Q: What is the target?

A: A HEAT repeat protein from Eubacteriales, possibly just one domain of it.

Q: And the site? Here are the sequences.

Target: MTIQQIIDDKSIKRLEKRKALIEGIINGSFDFSAISAACSFLPEKNISLLLEALEEVSRSKEFSLEEDYLNLSERYILSSDPSCKRESSRIVGNLAAAFPANLDHAIDALLQNAEHEGTVIRWASAYALARIVLIPQYARGPLFEQISRLCEKEQENGVKNQYKKALKKAEKLR

Starting minibinder: DDDDFFEDFDEEELNSSTSSGRLLRKFIKEFSKEDEDEDKEEKKEILKSLVSRRKADWDDDDDD

Structure prediction before any mutation:
């Protein structure tokens, strides 16, 4: 069963589609090439379903996503679709420690979303930035001060707390 | 319409003054406005699944 067949199957609900996508990623039925190809032609609401599946896999202790998935997700941080923004940001945050070498473009995009009017979008950005700043090379760079300023102006404590905890830990890495 | 999305969540969590309670209410409200042309019952199932799997990432505020 292909990714397109799962997405197009009107007999199964979105949550069941997501479960099938997760299973296909974990069991090797859908490799990066298949996921990347699907993203090249799917509407963003269907890409958001793939990103939901990828986010759940990125949290798994039993399966490790390749760096290619970080690079793919980065492309959707500034998507106009709110789910794509949230899920891509979370995937980048979950994978950053494993693949720290080239996060500057992701950071720039995340910093833009950190000022979004939607609280959950700002939270997803803070989630990712908080994880990235715990990587020593980024703790010692400009990101520390950038998220300090975001923390000071953030009014939602749930978002602010992501930054506060990360800054406290990252300070020790400088 | 927004209120329908709140009904599946524990009243104690929804009424919490903690940062995680506020974030939950924001998430429900913002999510309910996404993809309004989608089946409402499916959206409620997705929302519940996302919240359930992500609550551990929500830090409570000690500074209240």
């Amino acid at each position: 069963m292909t990714i397109q067949q799962i997405i197009d199957d009107k007999s199964i609900k979105r949550l069941e589609k997501r479960k099938a996508l997760i299973e296909g990623i974990i069991n090797g039925s859908f490799d990066f090439s298949a996921i990347s190809a699907a993203c090249s032609f799917l509407p963003e609401k269907n890409i958001s379903l793939l990103l939901e599946a990828l986010e759940e896999v990125s949290r798994s202790k039993e399966f490790s996503l390749e760096e290619d998935y970080l690079n793919l997700s980065e492309r959707y941080i500034l998507s106009s679709d709110p789910s794509c923004k949230r899920e891509s940001s979370r995937i980048v945050g979950n994978l950053a420690a494993a693949f720290p070498a080239n996060l500057d473009h992701a950071i720039d995009a995340l910093l833009q979303n950190a000022e979004h009017e939607g609280t959950v979008i700002r939270w997803a950005s803070a989630y990712a930035l908080a994880r990235i700043v715990l990587i020593p090379q980024y703790a010692r760079g400009p990101l520390f001060e950038q998220i300090s300023r975001l923390c000071e102006k953030e009014q939602e404590n749930g978002v602010k707390n992501q930054y506060k905890k990360a800054l406290k830990k990252a300070e020790k890495l400088r | 319409d927004d209120d329908d999305f709140f009904e599946d969540f524990d009243e104690e969590e929804l009424n919490s003054s903690t940062s995680s309670g506020r974030l939950l209410r924001k998430f429900i409200k913002e999510f309910s406005k996404e993809d309004e042309d989608e089946d409402k019952e499916e959206k409620k199932e997705i929302l519940k699944s996302l919240v359930s799997r992500r609550k551990a990432d929500w830090d409570d505020d000690d500074d209240d």

A: The site is mostly helical, with charged target residues such as R14, E55, R86 and R90 alongside a nonpolar patch at V120 and W123. The binder faces it with helix 2, helix 3 and the loop between them. All structures and outcomes here are computed, with no experimental check. Mutations are always in the binder, and the partners they contact are always target residues.

Q: Round 1 changes E to H at position 38, D to Y at 57 and D to E at 61. What happens?

A: Loop residue E38 pairs with K45. In helix 3, D57 forms salt bridges with R59 and R90, and D61 grazes N161. The set is predicted to diminish binding and is dropped. The binder shifts, H38 merely rests against K45, and Y57 hydrogen bonds to R86 and E87. These probably compensate poorly for the lost charge pairs.

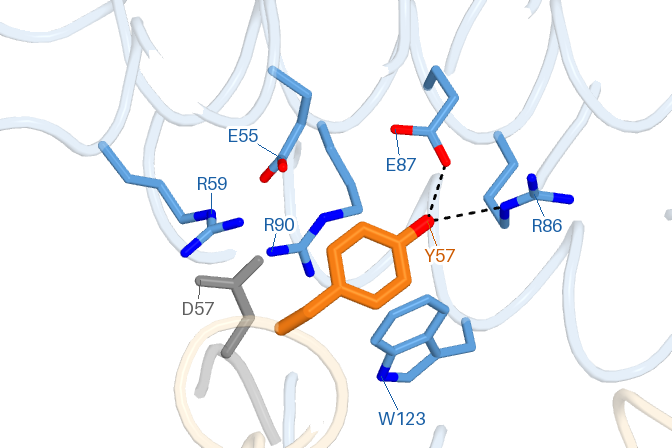
D to Y at position 57 near target R59, R86, E87 and R90, with the old side chain gray, the new orange and the target blue. The close-ups each come from a single predicted structure, whose polar contacts are dashed; the description keeps to bonds found in a majority of the models.

Q: What about F to I at position 27, L to I at 50 and R to E at 54?

A: F27, in helix 2, lies against V120. In helix 3, L50 skims R18 and E87, and R54 pairs with E55 and E87. This round is predicted to diminish binding, so the parent sequence stays. I27 keeps V120, and I50 and E54 reach W123 in a shifted pose. Reversing the charge at 54 removes its salt bridges, a plausible cost.

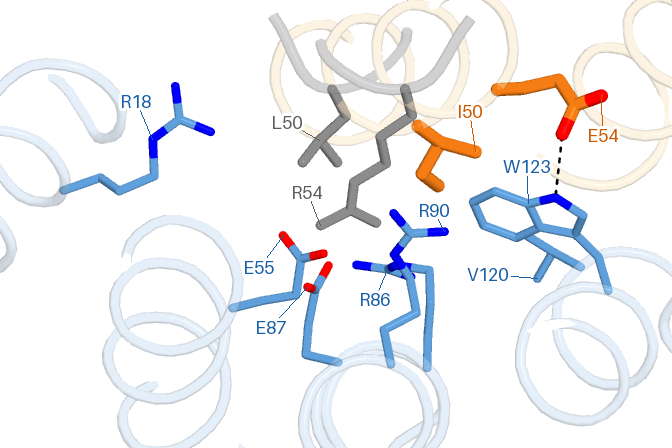
R to E at position 54 and L to I at 50, near target E55, E87 and W123.

Q: And S to E at position 19, E to Q at 30 and W to M at 58?

A: In helix 2, S19 hydrogen bonds to N161, and E30 to the backbone of T119 and V120. W58, in helix 3, leans on W123. Predicted binding is about unchanged, and none is kept. M58 finds no lasting partner, but the binder moves, Q30 bonds to E156 and F27 meets W123, perhaps offsetting the losses.

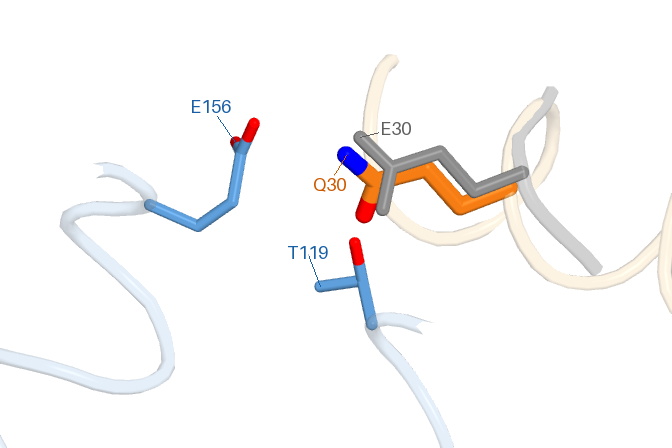
E to Q at position 30, near target T119 and E156.

Q: Round 4 has R to Q at position 22, L to A at 23 and D to K at 59.

A: R22 has no stable contact, its neighbor L23 touches W123, and D59 pairs with K165. Predicted binding again holds about level, leaving the parent sequence in place. A23 and K59 lose those partners, yet F27 reaches W123 and L50 meets R86, so repositioning may compensate.

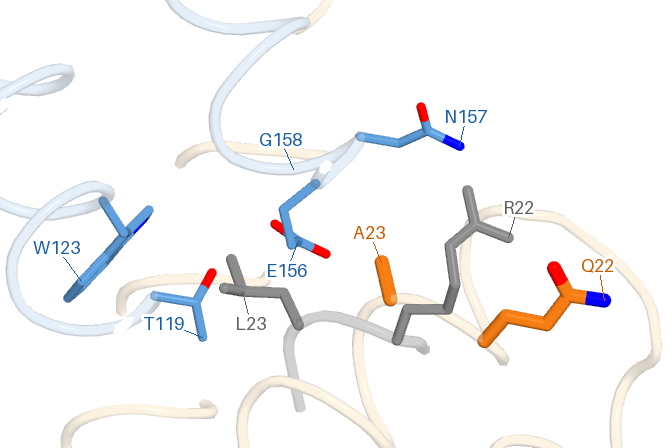
L to A at position 23 and R to Q at 22, near target W123, E156 and G158.

Q: What comes of W to F at position 58, D to A at 60 and D to N at 62?

A: W58 rests on W123, D60 grazes N161, and D62, just past helix 3, has no regular partner. The trio is predicted to boost binding and becomes the parent sequence. F58 touches both V120 and W123, N62 meets G158, and A60 is free. The smaller ring may fit the nonpolar patch better, and shedding charge may help, but the effects are inseparable.

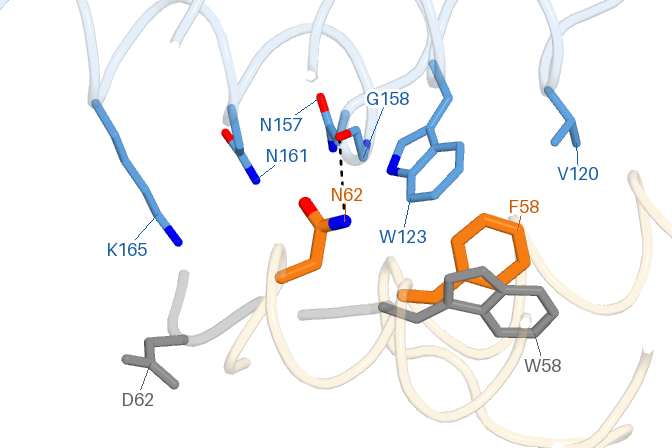
D to N at position 62 and W to F at 58, near target V120, W123 and G158.

Q: How about F to L at positions 27 and 31, with R to Y at 54?

A: F27 contacts R86 and V120, F31 brushes S83 and R86, and R54 pairs with E87. These mutations are predicted to diminish binding and are discarded. Both leucines reach V120, and Y54 hydrogen bonds to R86 and E87. As in round 2, losing the arginine's charge or the ring at 27 could be responsible.

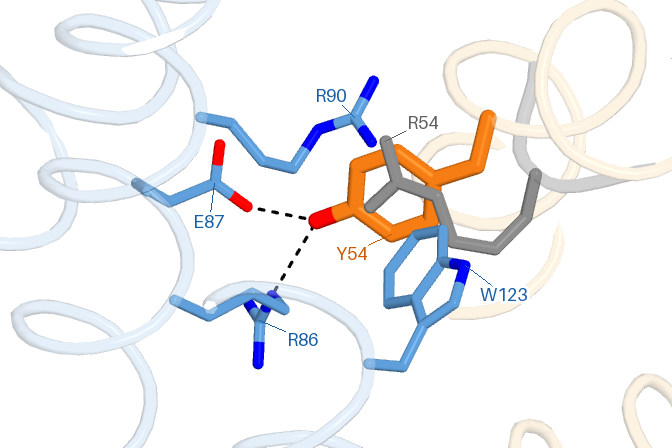
R to Y at position 54, near target R86, E87, R90 and W123.

Q: Round 7 changes R to A at position 22, F to V at 27 and F to T at 58.

A: R22 now pairs with E156, while both phenylalanines touch V120. The combination is predicted to diminish binding greatly and is rejected. No reliable pose emerges, so contacts cannot explain it, though removing both rings plausibly uncovers the nonpolar patch.

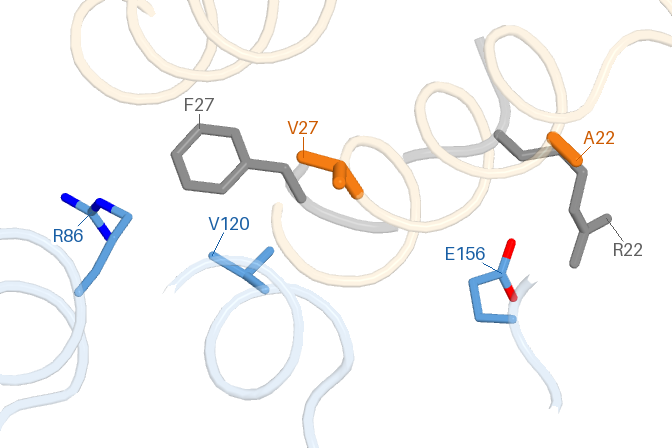
F to V at position 27 and R to A at 22, near target R86, V120 and E156.

Q: What of S to H at position 19, S to Y at 49 and D to E at 57?

A: S19 skims N157, S49 in helix 3 sits against R14, L15 and R18, and D57 pairs with R90. This is predicted to diminish binding sharply, and the parent sequence stands. H19 meets N157, Y49 bonds to E56, and E57 retains R90. The contacts give no clear cause, though tyrosine may be too bulky at 49.

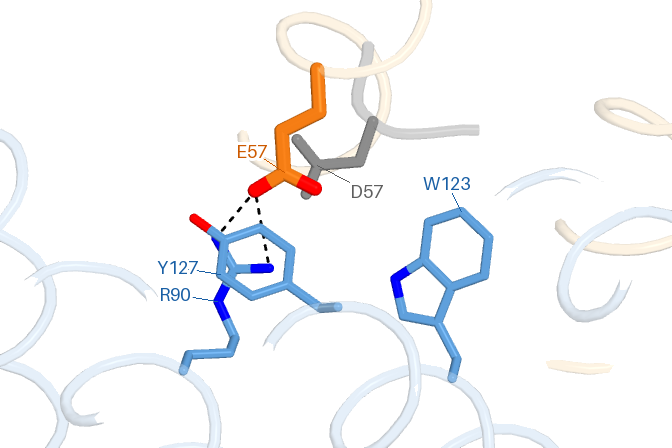
D to E at position 57, near target R90, W123 and Y127.

Q: And E to Q at position 45, F to L at 58 and D to L at 61?

A: E45, in helix 3, touches K13 and bonds to the backbone of R14. F58 covers V120 and W123, and D61 now pairs with R90 and R131. The round is predicted to diminish binding steeply, so nothing carries forward. Q45 keeps the backbone bond, L61 touches K165, and L58 leaves the nonpolar patch, a possible cause alongside the lost salt bridges.

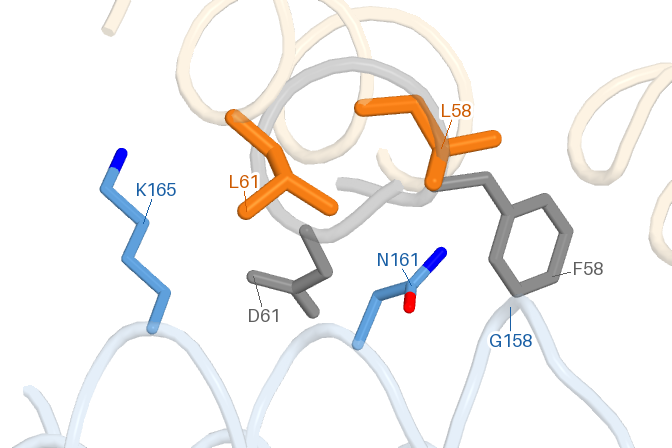
D to L at position 61 and F to L at 58, near target G158, N161 and K165.

Q: Round 10 has S to N at position 19, K to A at 26 and D to L at 61.

A: S19 grazes N157 and G158, K26 in helix 2 touches T119 and E156, and D61 pairs with R90 and R131. Together the mutations are predicted to boost binding greatly, giving a new parent sequence. N19 settles against N157 and G158, A26 keeps T119, and binder L23 gains T119 and E156. L61 lies on W123 and G158, plausibly extending the nonpolar contact. Since round 9 also had L61, any benefit seems to depend on the other residues.

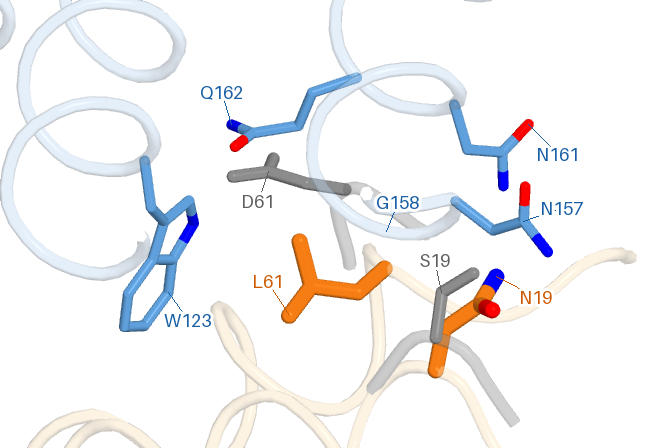
D to L at position 61 and S to N at 19, near target W123, N157 and G158.

Q: What follows from E to Q at position 38, S to F at 49 and D to F at 63?

A: E38 pairs with K45, S49 hydrogen bonds to R18, and D63, in the tail, bonds to N161. The set is predicted to diminish binding heavily and is dropped. Q38 only grazes R14. The phenylalanines touch R18 and N161 but cannot form side-chain hydrogen bonds, so lost polar contacts are a likely cause.

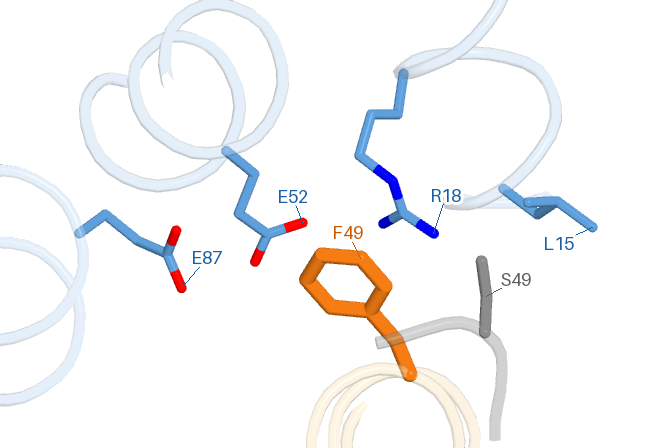
S to F at position 49, near target L15, R18 and E52.

Q: How about D to Q at position 35, D to W at 57 and D to Y at 63?

A: Loop residue D35 sits near the like-charged D81, D57 pairs with R90, and D63 bonds to N161. These are predicted to diminish binding severely, and the parent sequence remains. Q35 escapes the repulsion, but the pose shifts as W57 and Y63 both press on W123. Crowding and the lost R90 salt bridge may outweigh that relief.

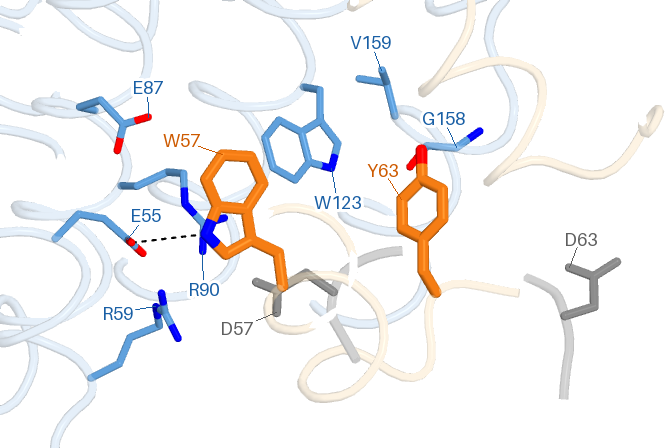
D to W at position 57 and D to Y at 63, near target R90, W123 and G158.

Q: Round 13 changes E to V at position 30, E to Y at 45 and F to M at 58.

A: E30 bonds to the backbone of T119, E45 pairs with K13, and F58 rests on W123. The variant is predicted to diminish binding greatly and is set aside. It has no dependable pose to interpret, although disturbing three separate anchors may be too much.

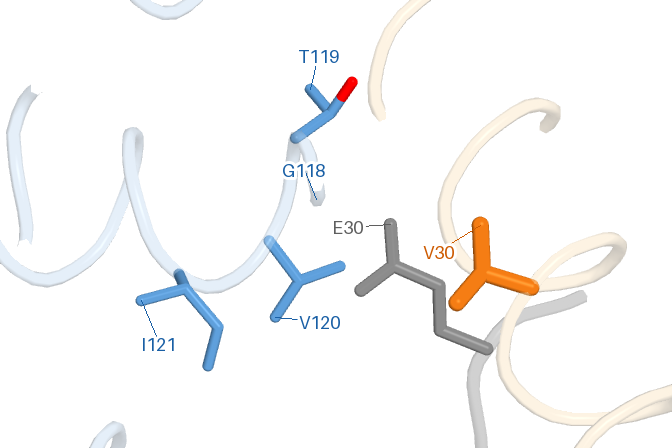
E to V at position 30, near target G118, T119 and V120.

Q: And F to Y at position 31, A to P at 60 and L to N at 61?

A: F31 brushes R86, the backbone of A60 bonds to K165, and L61 covers W123 and G158. This round is predicted to diminish binding sharply and is not kept. Y31 stays peripheral, P60 adds contacts with N161 and Q162, and N61 touches only N161. Losing leucine's nonpolar contact may matter, and proline may distort the helix end.

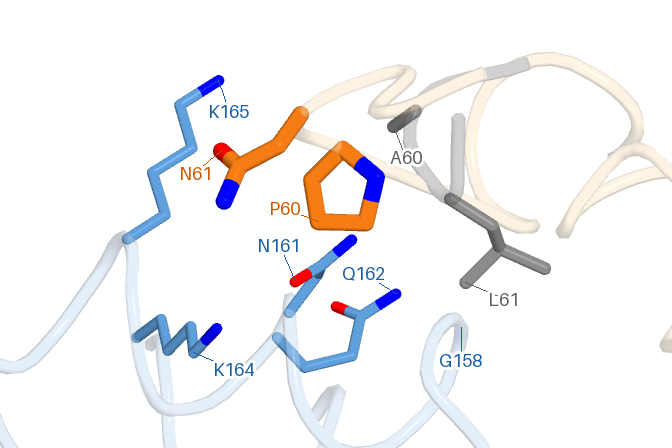
L to N at position 61 and A to P at 60, near target G158, N161 and K165.

Q: What about N to S at position 19, L to D at 61 and N to D at 62?

A: N19 touches N157 and G158, L61 touches W123, and the backbone of N62 bonds to N161 and K165. Restoring the starting residues is predicted to diminish binding steeply, so the parent sequence stays. S19 loses G158, and both aspartates hardly reach the target. A26 is still present, suggesting it cannot deliver round 10's gain alone.

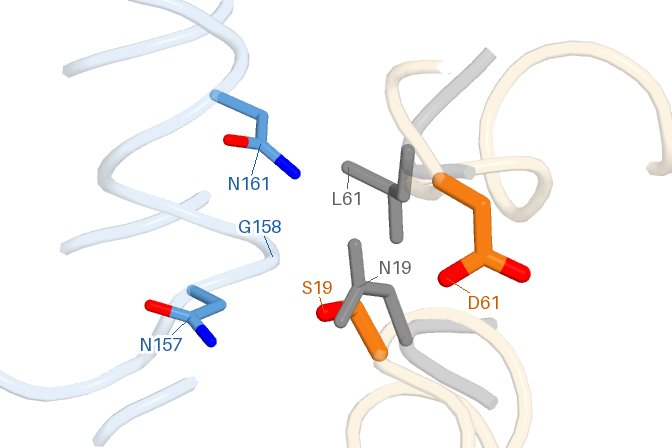
L to D at position 61 and N to S at 19, near target N157, G158 and N161.

Q: Round 16 has I to Q at position 46, L to Q at 50 and D to Y at 57.

A: In helix 3, I46 lies against R14 and L15, L50 skims R18, and D57 pairs with R90. The mutations are predicted to diminish binding greatly and are discarded. With no trustworthy pose the cause is uncertain, but they remove both nonpolar side chains and a charge pair.

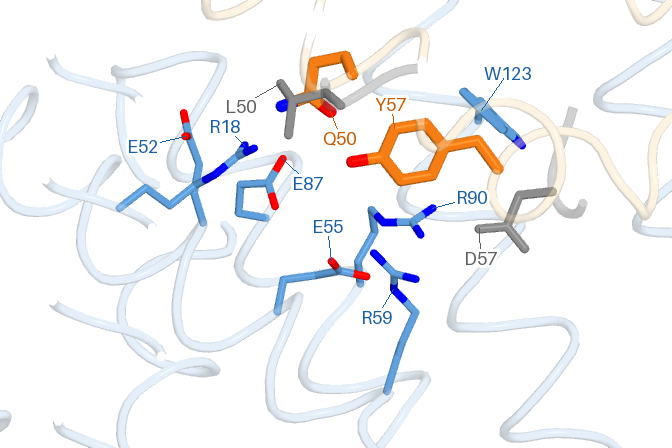
D to Y at position 57 and L to Q at 50, near target R18, R59 and R90.

Q: Which design comes out best?

A: The round 10 design, carrying N19, A26, F58, A60, L61 and N62. It is predicted to bind far better than the start, with a confidently modelled interface.

Its sequence: DDDDFFEDFDEEELNSSTNSGRLLRAFIKEFSKEDEDEDKEEKKEILKSLVSRRKADFDALNDD

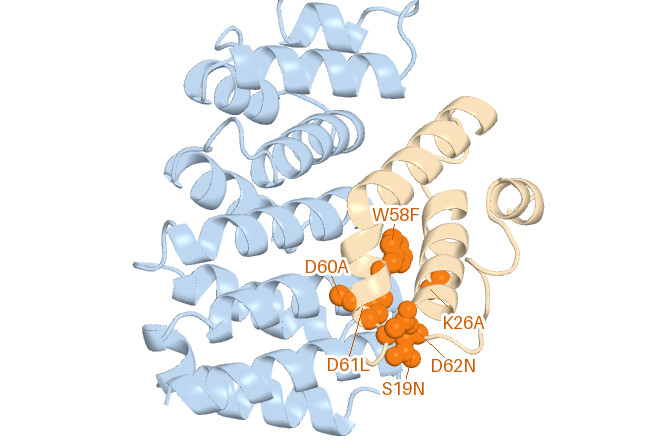
The final complex, with the target pale blue, the binder pale orange and side chains that differ from the start as orange spheres.

Q: So what does this target want from a binder?

A: The predictions favor nonpolar cover for target V120 and W123, from binder L23, F27, F58 and L61, and for target R14 and L15, from binder I46. Around these they favor matched charges: binder R54 with target E55 and E87, D57 with R90, E38 with K45, and E45 with K13. Hydrogen-bonding side chains suit binder positions 19, 30, 49 and 63.

They disfavor rings at 49, 57 and 63, polar replacements for L61, and loss of R54. Replacing the ring at 58 is tolerated in the starting design but accompanies large predicted losses later. Because mutations always come in threes, each preference is an inference from combinations.